Q: The target is dephospho-CoA kinase from Aquificaceae, possibly just one domain: MQYDWKKYEDKLKALREFLEKADALSPEVEAKLYLPGEEGAEKDAKVPYILLCYYTKENVCHKRKIELFEYYLQEDLKDLISKITSMAEEFAMEIEHSEYGGG

The starting binder is an antibody Fv: VH: QVQLVESGGGVVQPGRSLRLSCAASGFTISDYSMHWVRQAPGKGLEWVAIIRNRRSKKYYADSVKGRFTISRDNSKNTLHLQMNSLRAEDTAIYYCARPPEGKSGSQSIHVMDVWGQGTTVTVSS VL: QSVLTQPPSVSEAPRQRVTISCSGSSSNFNILGVNWYQQFPGKAPKLLIYYNNKRASGVSDRFSGSKSGTSASLAISGLQSEDEAYYYCAARGLGSVPVVFGGGTKLTVL

The two are predicted to dock like this:
Amino acid sequence: MQYDWKKYEDKLKALREFLEKADALSPEVEAKLYLPGEEGAEKDAKVPYILLCYYTKENVCHKRKIELFEYYLQEDLKDLISKITSMAEEFAMEIEHSEYGGG
Amino acid sequence: QVQLVESGGGVVQPGRSLRLSCAASGFTISDYSMHWVRQAPGKGLEWVAIIRNRRSKKYYADSVKGRFTISRDNSKNTLHLQMNSLRAEDTAIYYCARPPEGKSGSQSIHVMDVWGQGTTVTVSS
Amino acid sequence: QSVLTQPPSVSEAPRQRVTISCSGSSSNFNILGVNWYQQFPGKAPKLLIYYNNKRASGVSDRFSGSKSGTSASLAISGLQSEDEAYYYCAARGLGSVPVVFGGGTKLTVL
């Protein structure tokens, strides 16, 4: 699972810049990129990952981790962003479904 | 009893500014994401802006982006809409609205279950 | 592109049943569902139906909602003169837009 993620450093930088924009994904889900060894990253992280948070209160959220295995970073940046956006929307839908029932 | 009451509407010339207020009662406004929605005369509903209950993050419809600012004053339990550089097409009744809460306190921000009565803004020469 | 389409008007006789349609895209009609609002002239909108088929508190069981594919419907049975109003569907918008509304349907009870 571990790979030399540093060879994708430019793509990861661009991805981080995208995620930090105010309207990058959706109003209900916040996303942050973490690199292994970075301040605030999980101590045992071996690959870059995105932490999704669906906030219910100011500092309380439902969380989902998306590990960026090498095949994600081999994709064109535009396609990768599209996949992450879709995963964030699916995550929001799952939380909403569990909160209100399937209807 | 949960209630929203808008105020601050009026008649103004194009290019001028107005500040709308929405007084909340029966709940703490900072606990909720809050919306502004408008309705032009004889037309349908148009979403304008949201302020989240998280970091007060703000999102706007493209038609008002850069001109309108949503905010809240938690000490007065009040939502605001600052409208600058007003245009004739901003003429509408403006409503504030609140989403429902789910089982664990999540808010479905695509749903609006509490509405105010609206305040009228007319932009004309 | 992700515009919700409603007929501008529908009419039906008292005590009959009417349906109001709402068409969208698969992205608008995902698991979050479709909501319906009632608005009388000069009044604020009122939530009727949320999450496709759940009635809001205090809403008569004469109102029901459904969704199939990219189409949703609001049904009103036992029509009464006080049901004469505008009806709006709404759904999740795209990207940072939390909600989009249909154009509204004027219901006339003849």
């Amino acid at each position: 699972m571990q790979y030399d993620w540093k060879k994708y450093e430019d793509k990861l930088k661009a991805l981080r810049e995208f995620l930090e924009k105010a309207d990058a994904l959706s109003p209900e889900v916040e996303a942050k990129l973490y690199l292994p060894g970075e301040e605030g990253a999980e101590k045992d992280a071996k690959v870059p990952y995105i932490l999704l948070c669906y906030y219910t209160k100011e500092n309380v959220c439902h969380k989902r981790k998306i590990e960026l295995f090498e095949y994600y970073l081999q994709e064109d940046l535009k396609d990768l962003i599209s996949k992450i956006t879709s995963m964030a929307e699916e995550f929001a839908m799952e939380i909403e479904h569990s909160e209100y029932g399937g209807g | 009893q949960v209630q929203l009451v808008e105020s601050g509407g009026g008649v103004v010339q194009p290019g001028r500014s107005l500040r709308l207020s929405c007084a909340a009662s029966g709940f703490t406004i900072s606990d909720y994401s809050m919306h502004w929605v408008r309705q032009a005369p004889g037309k349908g509903l148009e979403w304008v802006a949201i302020i989240r209950n998280r970091r007060s993050k703000k999102y706007y419809a493209d038609s008002v982006k850069g001109r309108f600012t949503i905010s809240r004053d938690n000490s007065k339990n009040t939502l605001h809409l600052q409208m600058n550089s007003l245009r004739a097409e901003d003429t509408a009744i403006y409503y504030c609205a609140r989403p429902p809460e789910g089982k664990s306190g999540s808010q479905s921000i695509h749903v609006m279950d509490v509405w105010g009565q609206g305040t009228t803004v007319t932009v004309s020469s | 592109q992700s515009v919700l389409t409603q007929p501008p008007s529908v009419s039906e006789a008292p005590r009959q049943r009417v349906t109001i349609s709402c068409s969208g895209s698969s992205s608008n009609f995902n698991i979050l569902g479709v909501n319906w609002y009632q608005q009388f002239p000069g009044k604020a909108p009122k939530l009727l139906i949320y999450y496709n088929n759940k009635r809001a508190s205090g809403v008569s069981d004469r109102f029901s909602g459904s969704k199939s594919g990219t189409s949703a419907s609001l049904a009103i049975s036992g029509l009464q003169s006080e049901d004469e109003a505008y009806y709006y569907c709404a759904a999740r918008g795209l990207g940072s837009v939390p909600v989009v509304f249909g154009g509204g349907t004027k219901l006339t009870v003849l």

Where is the site?

A: It spans the target's helical face from Thr85 to Tyr100, strand residues including Glu30 and Tyr54 to Lys57, and loops around Pro27 and Glu58. Glutamates are plentiful. All structures and binding outcomes here come from computation, not measurement.

H: and L: mark the antibody's heavy and light chains, each numbered sequentially; unprefixed residues are the target's. Each mutant is compared with the parent, the best design so far.

Q: In CDR-H2, H:Tyr59 hydrogen-bonds to Ala22's backbone and rests against Asp23 and Pro27. Is H:Y59W beneficial, detrimental or neutral?

A: Detrimental, by prediction, with no reliable pose. Tryptophan is bulkier and lacks the hydroxyl, and either difference could matter.

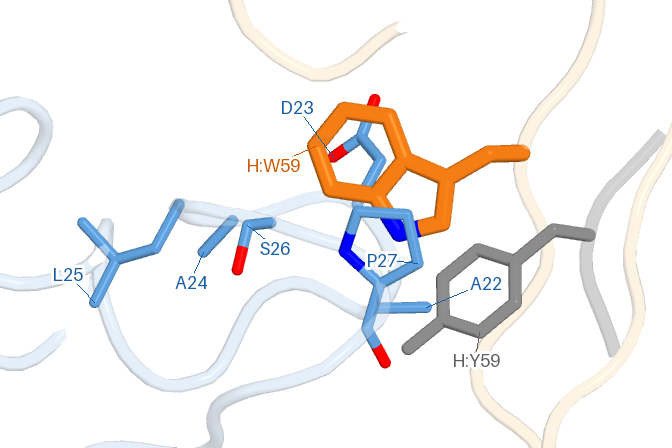
H:Y59W beside Ala22, Asp23 and Pro27, with the old side chain gray, the new one orange and target residues blue. Throughout, dashed lines are the polar contacts of just the one model drawn; the text follows the consensus of the predictions, so the two can differ.

Q: L:Arg92 in CDR-L3 forms a salt bridge with Glu28. Does L:R92P make a weaker binder?

A: Yes, weaker in the model, and its placement is uncertain. Proline probably costs the charge pairing and may also distort the loop.

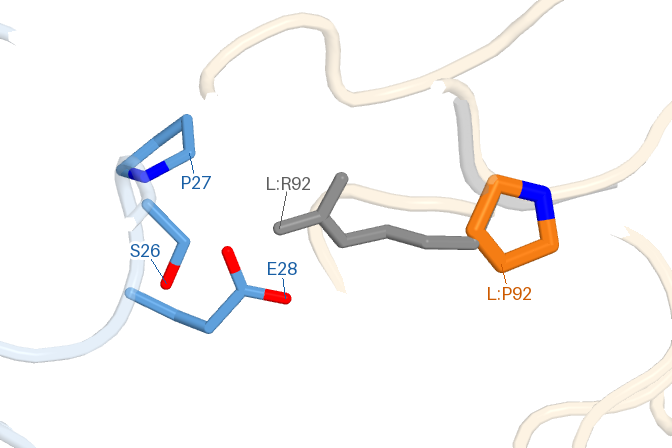
L:R92P laid onto the parent's pose, near Pro27 and Glu28.

Q: H:Ser106 in CDR-H3 lies against Tyr54 and Glu99. What does H:S106P do to complex formation?

A: Complex formation is predicted to be disfavoured. No clear pose emerges; perhaps proline's ring restricts the backbone too much.

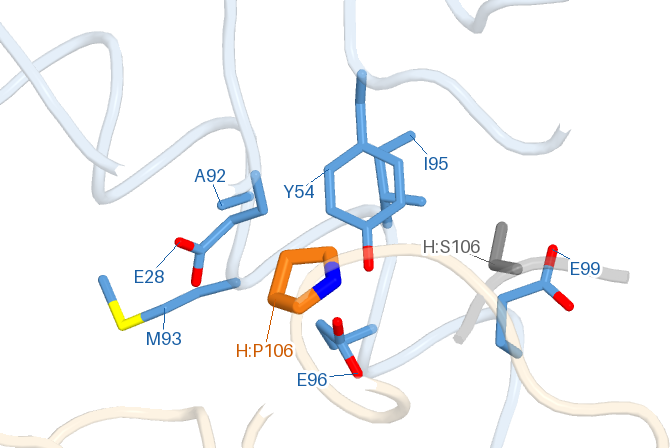
H:S106P laid onto the parent's pose, near Tyr54 and Glu99.

Q: In the same loop, H:Gly102 makes a backbone hydrogen bond to Tyr100. Is H:G102A likely to strengthen binding?

A: No, it is expected to weaken it, leaving the pose uncertain. The loop may need a bend that glycine makes most easily.

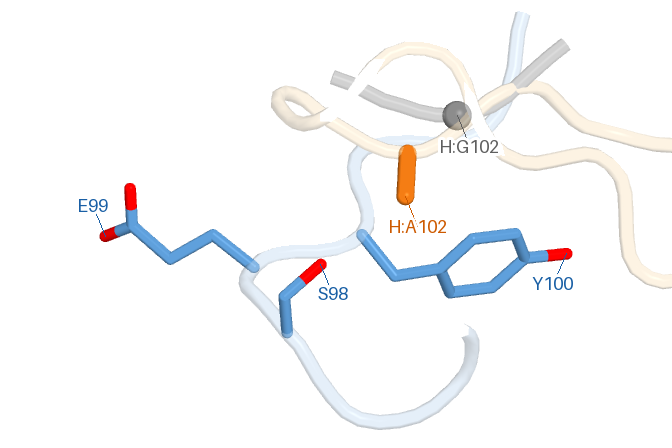
H:G102A beside Glu99 and Tyr100.

Q: Next door, H:Lys103 hydrogen-bonds to Glu99 through its backbone. What is your best estimate for H:K103F?

A: It weakens binding, by this prediction, and gives no dependable pose. Backbone contacts alone don't explain that, though losing a positive charge near an acidic surface might.

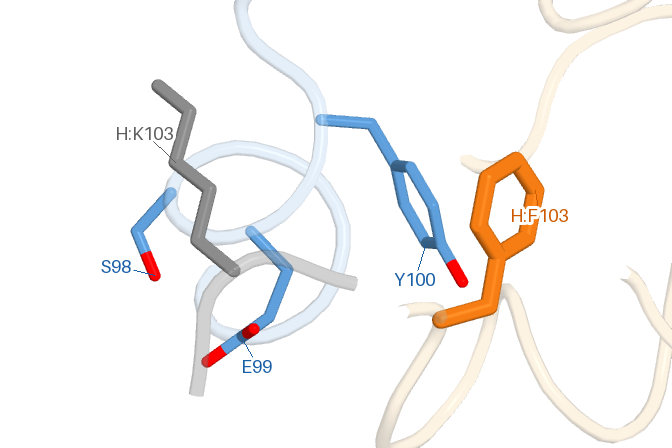
H:K103F laid onto the parent's pose, near Glu99 and Tyr100.

Q: H:Ser104 hydrogen-bonds to Glu99 through both backbone and side chain. With H:S104V, is binding increased, decreased or unchanged?

A: Decreased, as computed, with the pose unresolved. Valine has no hydroxyl to offer the glutamate, a plausible cause.

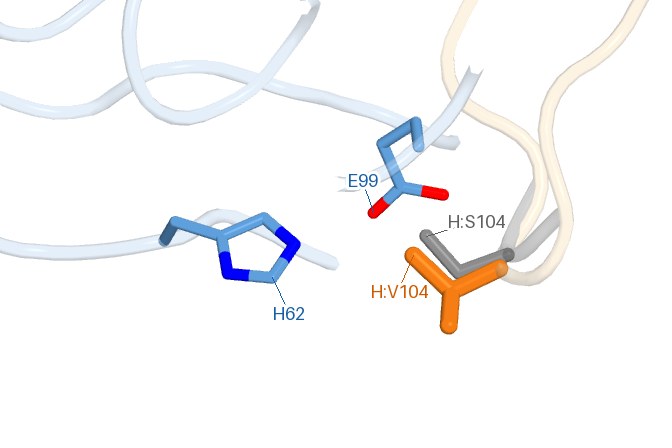
H:S104V beside His62 and Glu99.

Q: Further along CDR-H3, H:Ile109 leans on Glu28. Which label fits H:I109N?

A: Strongly detrimental, the model says, and it cannot place the mutant with confidence. Isoleucine's nonpolar bulk may support the interface or the loop itself in a way asparagine cannot.

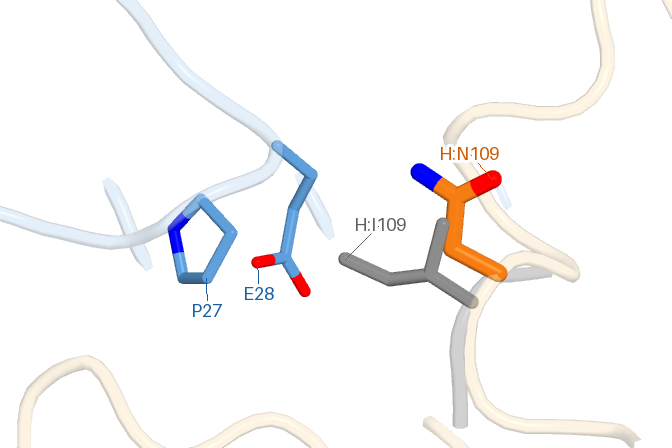
H:I109N laid onto the parent's pose, near Pro27 and Glu28.

Q: L:Tyr51 in CDR-L2 sits against Tyr100. Does L:Y51W make a weaker binder?

A: No, a stronger one by prediction, and it becomes the parent. Tryptophan reaches Glu96, His97, Tyr100 and Gly101, so its broader ring probably covers the helix end better. Elsewhere, H:Lys65 gains a salt bridge with Asp23 while H:Arg54 loses one with Glu58.

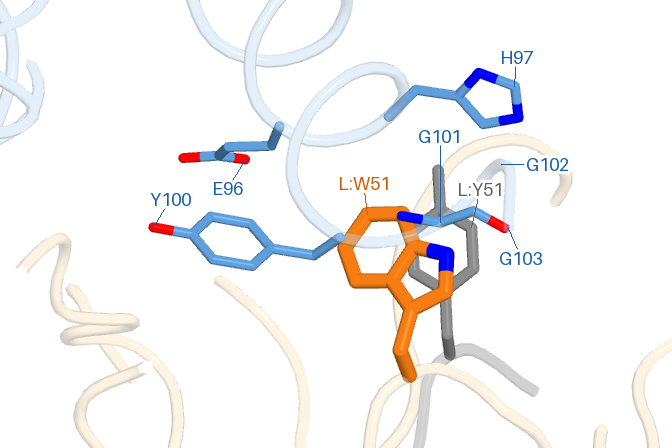
L:Y51W beside Glu96, His97, Tyr100 and Gly101.

Q: L:Leu32 in CDR-L1 touches Met93. How does L:L32F affect complex formation?

A: It is predicted to leave it about the same, so leucine stays. Phenylalanine adds Glu89, Ala92 and Glu96 as neighbours, but L:Asn28 leaves Met93 and L:Arg92 loses a salt bridge that the parent makes with Glu96. Gains and losses may cancel.

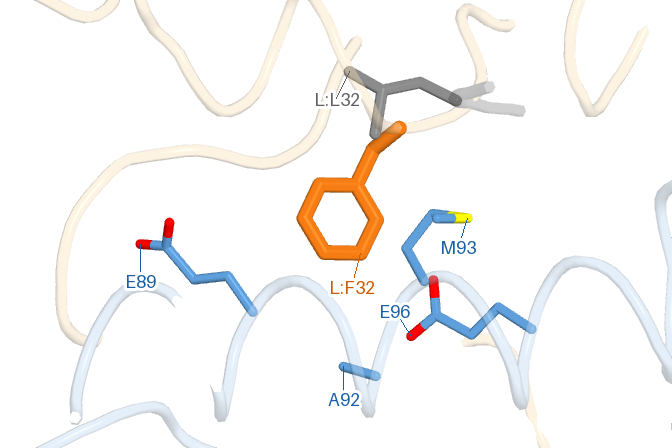
L:L32F beside Glu89, Ala92, Met93 and Glu96.

Q: In this parent, H:Tyr59 rests on Asp23 and Pro27. Is H:Y59W likely to strengthen binding here?

A: No, the prediction is again weaker. Tryptophan keeps both contacts and adds Ser26, but L:Arg92 loses a hydrogen bond to Ser26 and H:Arg54 no longer nestles against Glu30. The larger ring may unsettle nearby contacts.

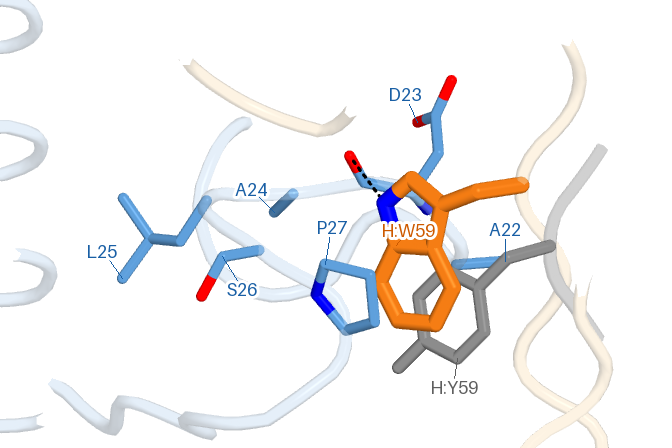
H:Y59W beside Asp23, Ser26 and Pro27.

Q: L:Asn28 in CDR-L1 contacts Met93. Would you estimate that L:N28Q strengthens, weakens or preserves binding?

A: Weakens, by the computed estimate. Glutamine finds no lasting target contact, suggesting that the longer side chain fits this spot less well.

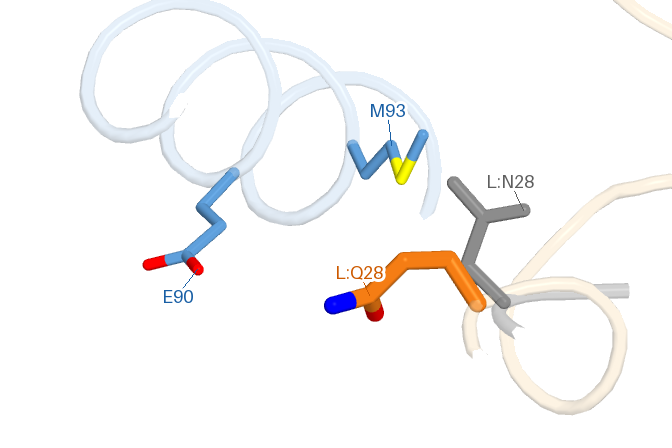
L:N28Q beside Glu90 and Met93.

Q: L:Gly93 in CDR-L3 only grazes Glu89. How would you classify binding with L:G93M?

A: Greatly decreased in the prediction, with no trustworthy pose. So faint a contact doesn't explain it; the loop's shape may depend on glycine.

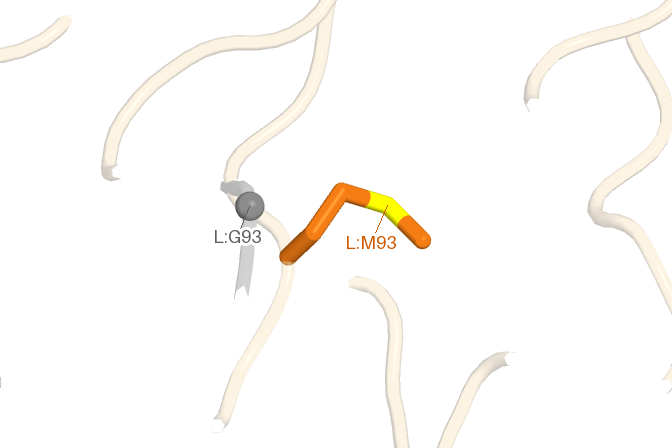
L:G93M laid onto the parent's pose, with no target residue close enough to draw.

Q: H:Gly105 in CDR-H3 just brushes Lys57. Is H:G105S beneficial, detrimental or neutral?

A: Highly detrimental, as modelled, and the pose becomes uncertain. Again the contacts say little, but even a small side chain may disturb a tight turn.

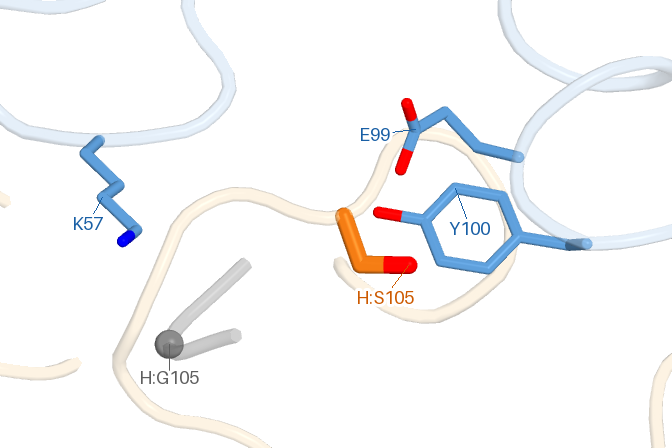
H:G105S laid onto the parent's pose, near Lys57, Glu99 and Tyr100.

Q: H:Arg52 in CDR-H2 contacts Pro27 and Glu28, hydrogen-bonding to Pro27's backbone. H:Ser106 now lies against Thr56, and L:Leu94 in CDR-L3 skims Glu89. Does H:R52K/H:S106A/L:L94R weaken binding?

A: No, predicted binding is stronger, and all three swaps enter the parent. The pose shifts. H:Lys52 simply rests on Pro27, while H:Ala106 fits against Tyr54 and Glu99 and makes a backbone hydrogen bond to Tyr100. L:Arg94 has no consistent contact, though its charge could suit the acidic helix. The new seating may help, but no single swap can take the credit.

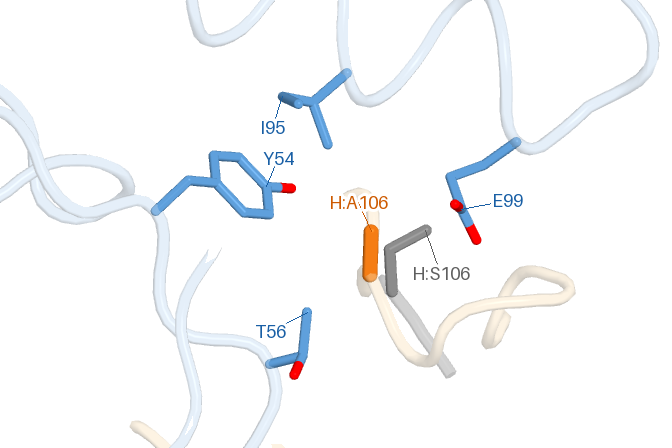
H:S106A near Tyr54, Thr56 and Glu99, with the old binder laid onto the new pose.

Q: L:Ser96 in CDR-L3 lightly touches Pro27. What does L:S96P do to complex formation?

A: Complex formation is predicted to be favoured, making this the parent. Proline only grazes Leu25 and Pro27, so it may act by stiffening the loop. Elsewhere, H:Arg54 regains its salt bridge with Glu58 and L:Asn28 hydrogen-bonds to Glu89, although CDR-H2 loses other hydrogen bonds to Thr56 and Glu58.

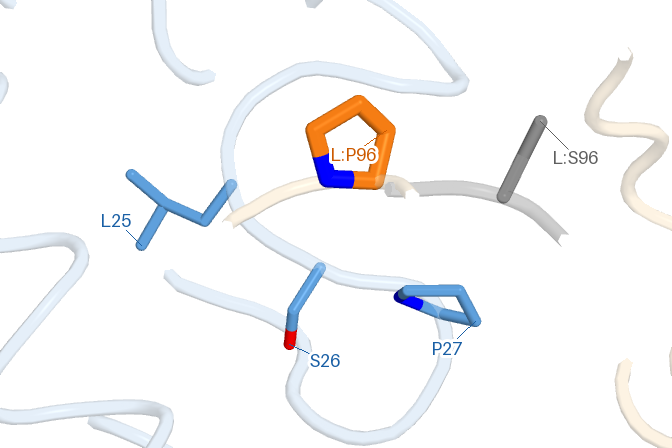
L:S96P beside Leu25, Ser26 and Pro27.

Q: H:Arg54 forms salt bridges with Glu30 and Glu58 and hydrogen-bonds to Tyr55. H:Tyr59 bonds to Ala22's backbone and covers Asp23, Ser26 and Pro27. L:Arg92 pairs with Glu28 and touches Met93. Is H:R54K/H:Y59L/L:R92G likely to strengthen binding?

A: No, it is expected to weaken it sharply, so the parent stands. In a different pose, H:Lys54 lies against Pro27 and Glu28, H:Leu59 has no stable contact, and L:Gly92 merely brushes Lys21. Losing those salt bridges and hydrogen bonds together is the likely cause, though each swap's share is unknown.

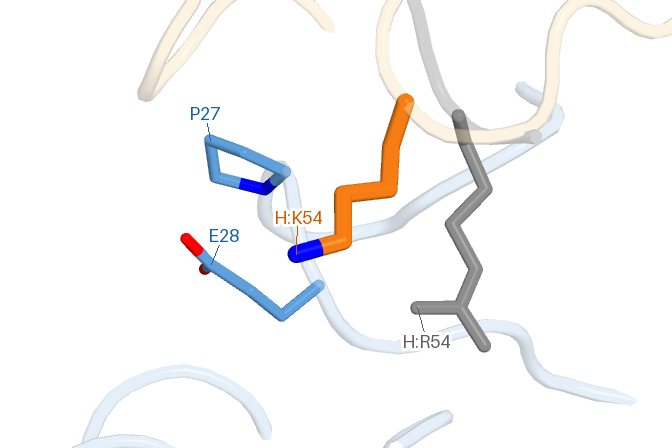
H:R54K near Pro27 and Glu28, with the old binder laid onto the new pose.

Q: H:Ala106 contacts Tyr54 and Glu99, L:Trp51 covers Met93, Glu96, His97 and Tyr100, and L:Pro96 skims Leu25 and Pro27. What is your estimate for H:A106S/L:W51Y/L:P96S?

A: It weakens binding greatly, by this prediction, and is not kept. H:Ser106 hydrogen-bonds to Glu99 and Tyr100, L:Tyr51 bonds to Glu96 and rests on Tyr100, and L:Ser96 grazes Pro27. The new hydrogen bonds apparently cannot offset what is lost, which includes contact with Met93 and His97 at L:51 and the H:Arg54 salt bridge with Glu58. That fits the earlier gains from tryptophan and proline, but leaves alanine's contribution unresolved.

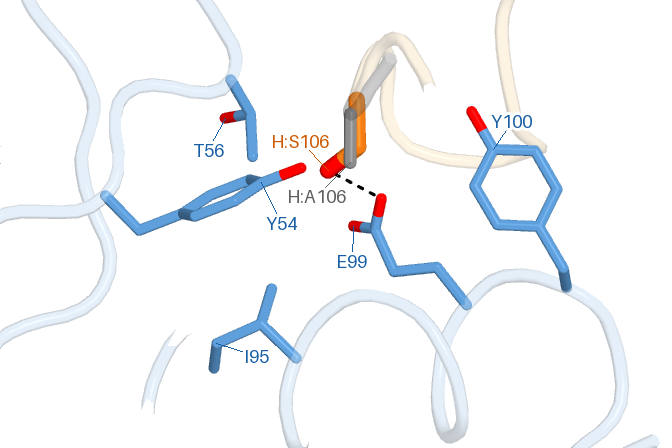
H:A106S beside Tyr54, Glu99 and Tyr100.

Q: L:Trp51 lies across Met93, Glu96, His97 and Tyr100. With L:W51L alone, is binding increased, decreased or unchanged?

A: Greatly decreased, as computed, so tryptophan stays. Leucine reaches only His97 and Gly101, and L:Asn28 loses its hydrogen bond to Glu89. Taken with the tyrosine result, this suggests the position needs a broad aromatic surface, beyond mere hydrophobicity.

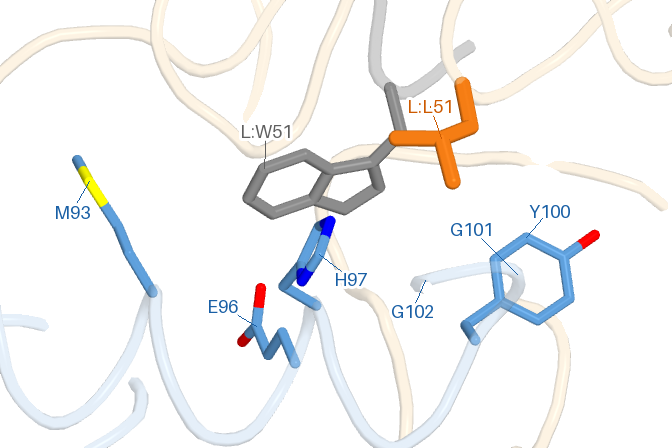
L:W51L beside Met93, Glu96, His97 and Tyr100.

Q: Which design is best overall?

A: The one carrying H:R52K/H:S106A/L:Y51W/L:L94R/L:S96P, predicted to bind far better than the start, with a confidently modelled interface: VH: QVQLVESGGGVVQPGRSLRLSCAASGFTISDYSMHWVRQAPGKGLEWVAIIKNRRSKKYYADSVKGRFTISRDNSKNTLHLQMNSLRAEDTAIYYCARPPEGKSGAQSIHVMDVWGQGTTVTVSS VL: QSVLTQPPSVSEAPRQRVTISCSGSSSNFNILGVNWYQQFPGKAPKLLIYWNNKRASGVSDRFSGSKSGTSASLAISGLQSEDEAYYYCAARGRGPVPVVFGGGTKLTVL

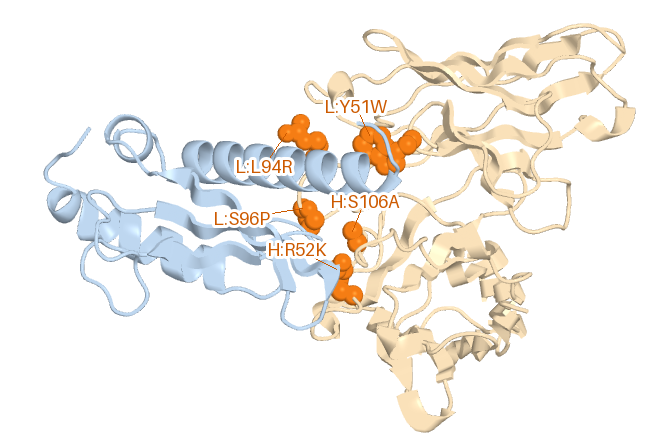
The whole final complex, target pale blue and binder pale orange, with side chains that differ from the start as orange spheres.

Q: What does this target want from a binder?

A: The predictions favour tryptophan at L:51, spread over Met93, Glu96, His97 and Tyr100, and positive side chains facing the glutamates. In the final model, H:Arg54 pairs with Glu30 and Glu58, H:Lys57 with Glu30, L:Arg92 with Glu28 and L:Arg94 with Glu89, though only L:Arg92 is tested alone.

They also favour tyrosine at H:59 by Ala22 and Pro27, nonpolar isoleucine at H:109 against Pro27 and Glu28, and short polar side chains at H:104 for Glu99 and L:28 for Glu89. Proline suits L:96, and small alanine fits H:106, though its separate benefit is unproven.

They disfavour replacing the glycines at H:102, H:105 and L:93, putting proline at H:106 or L:92, trading H:Lys103 for phenylalanine, and shrinking L:Trp51. Extra bulk is no general remedy: it brings no predicted gain at L:32 and a predicted loss at H:59.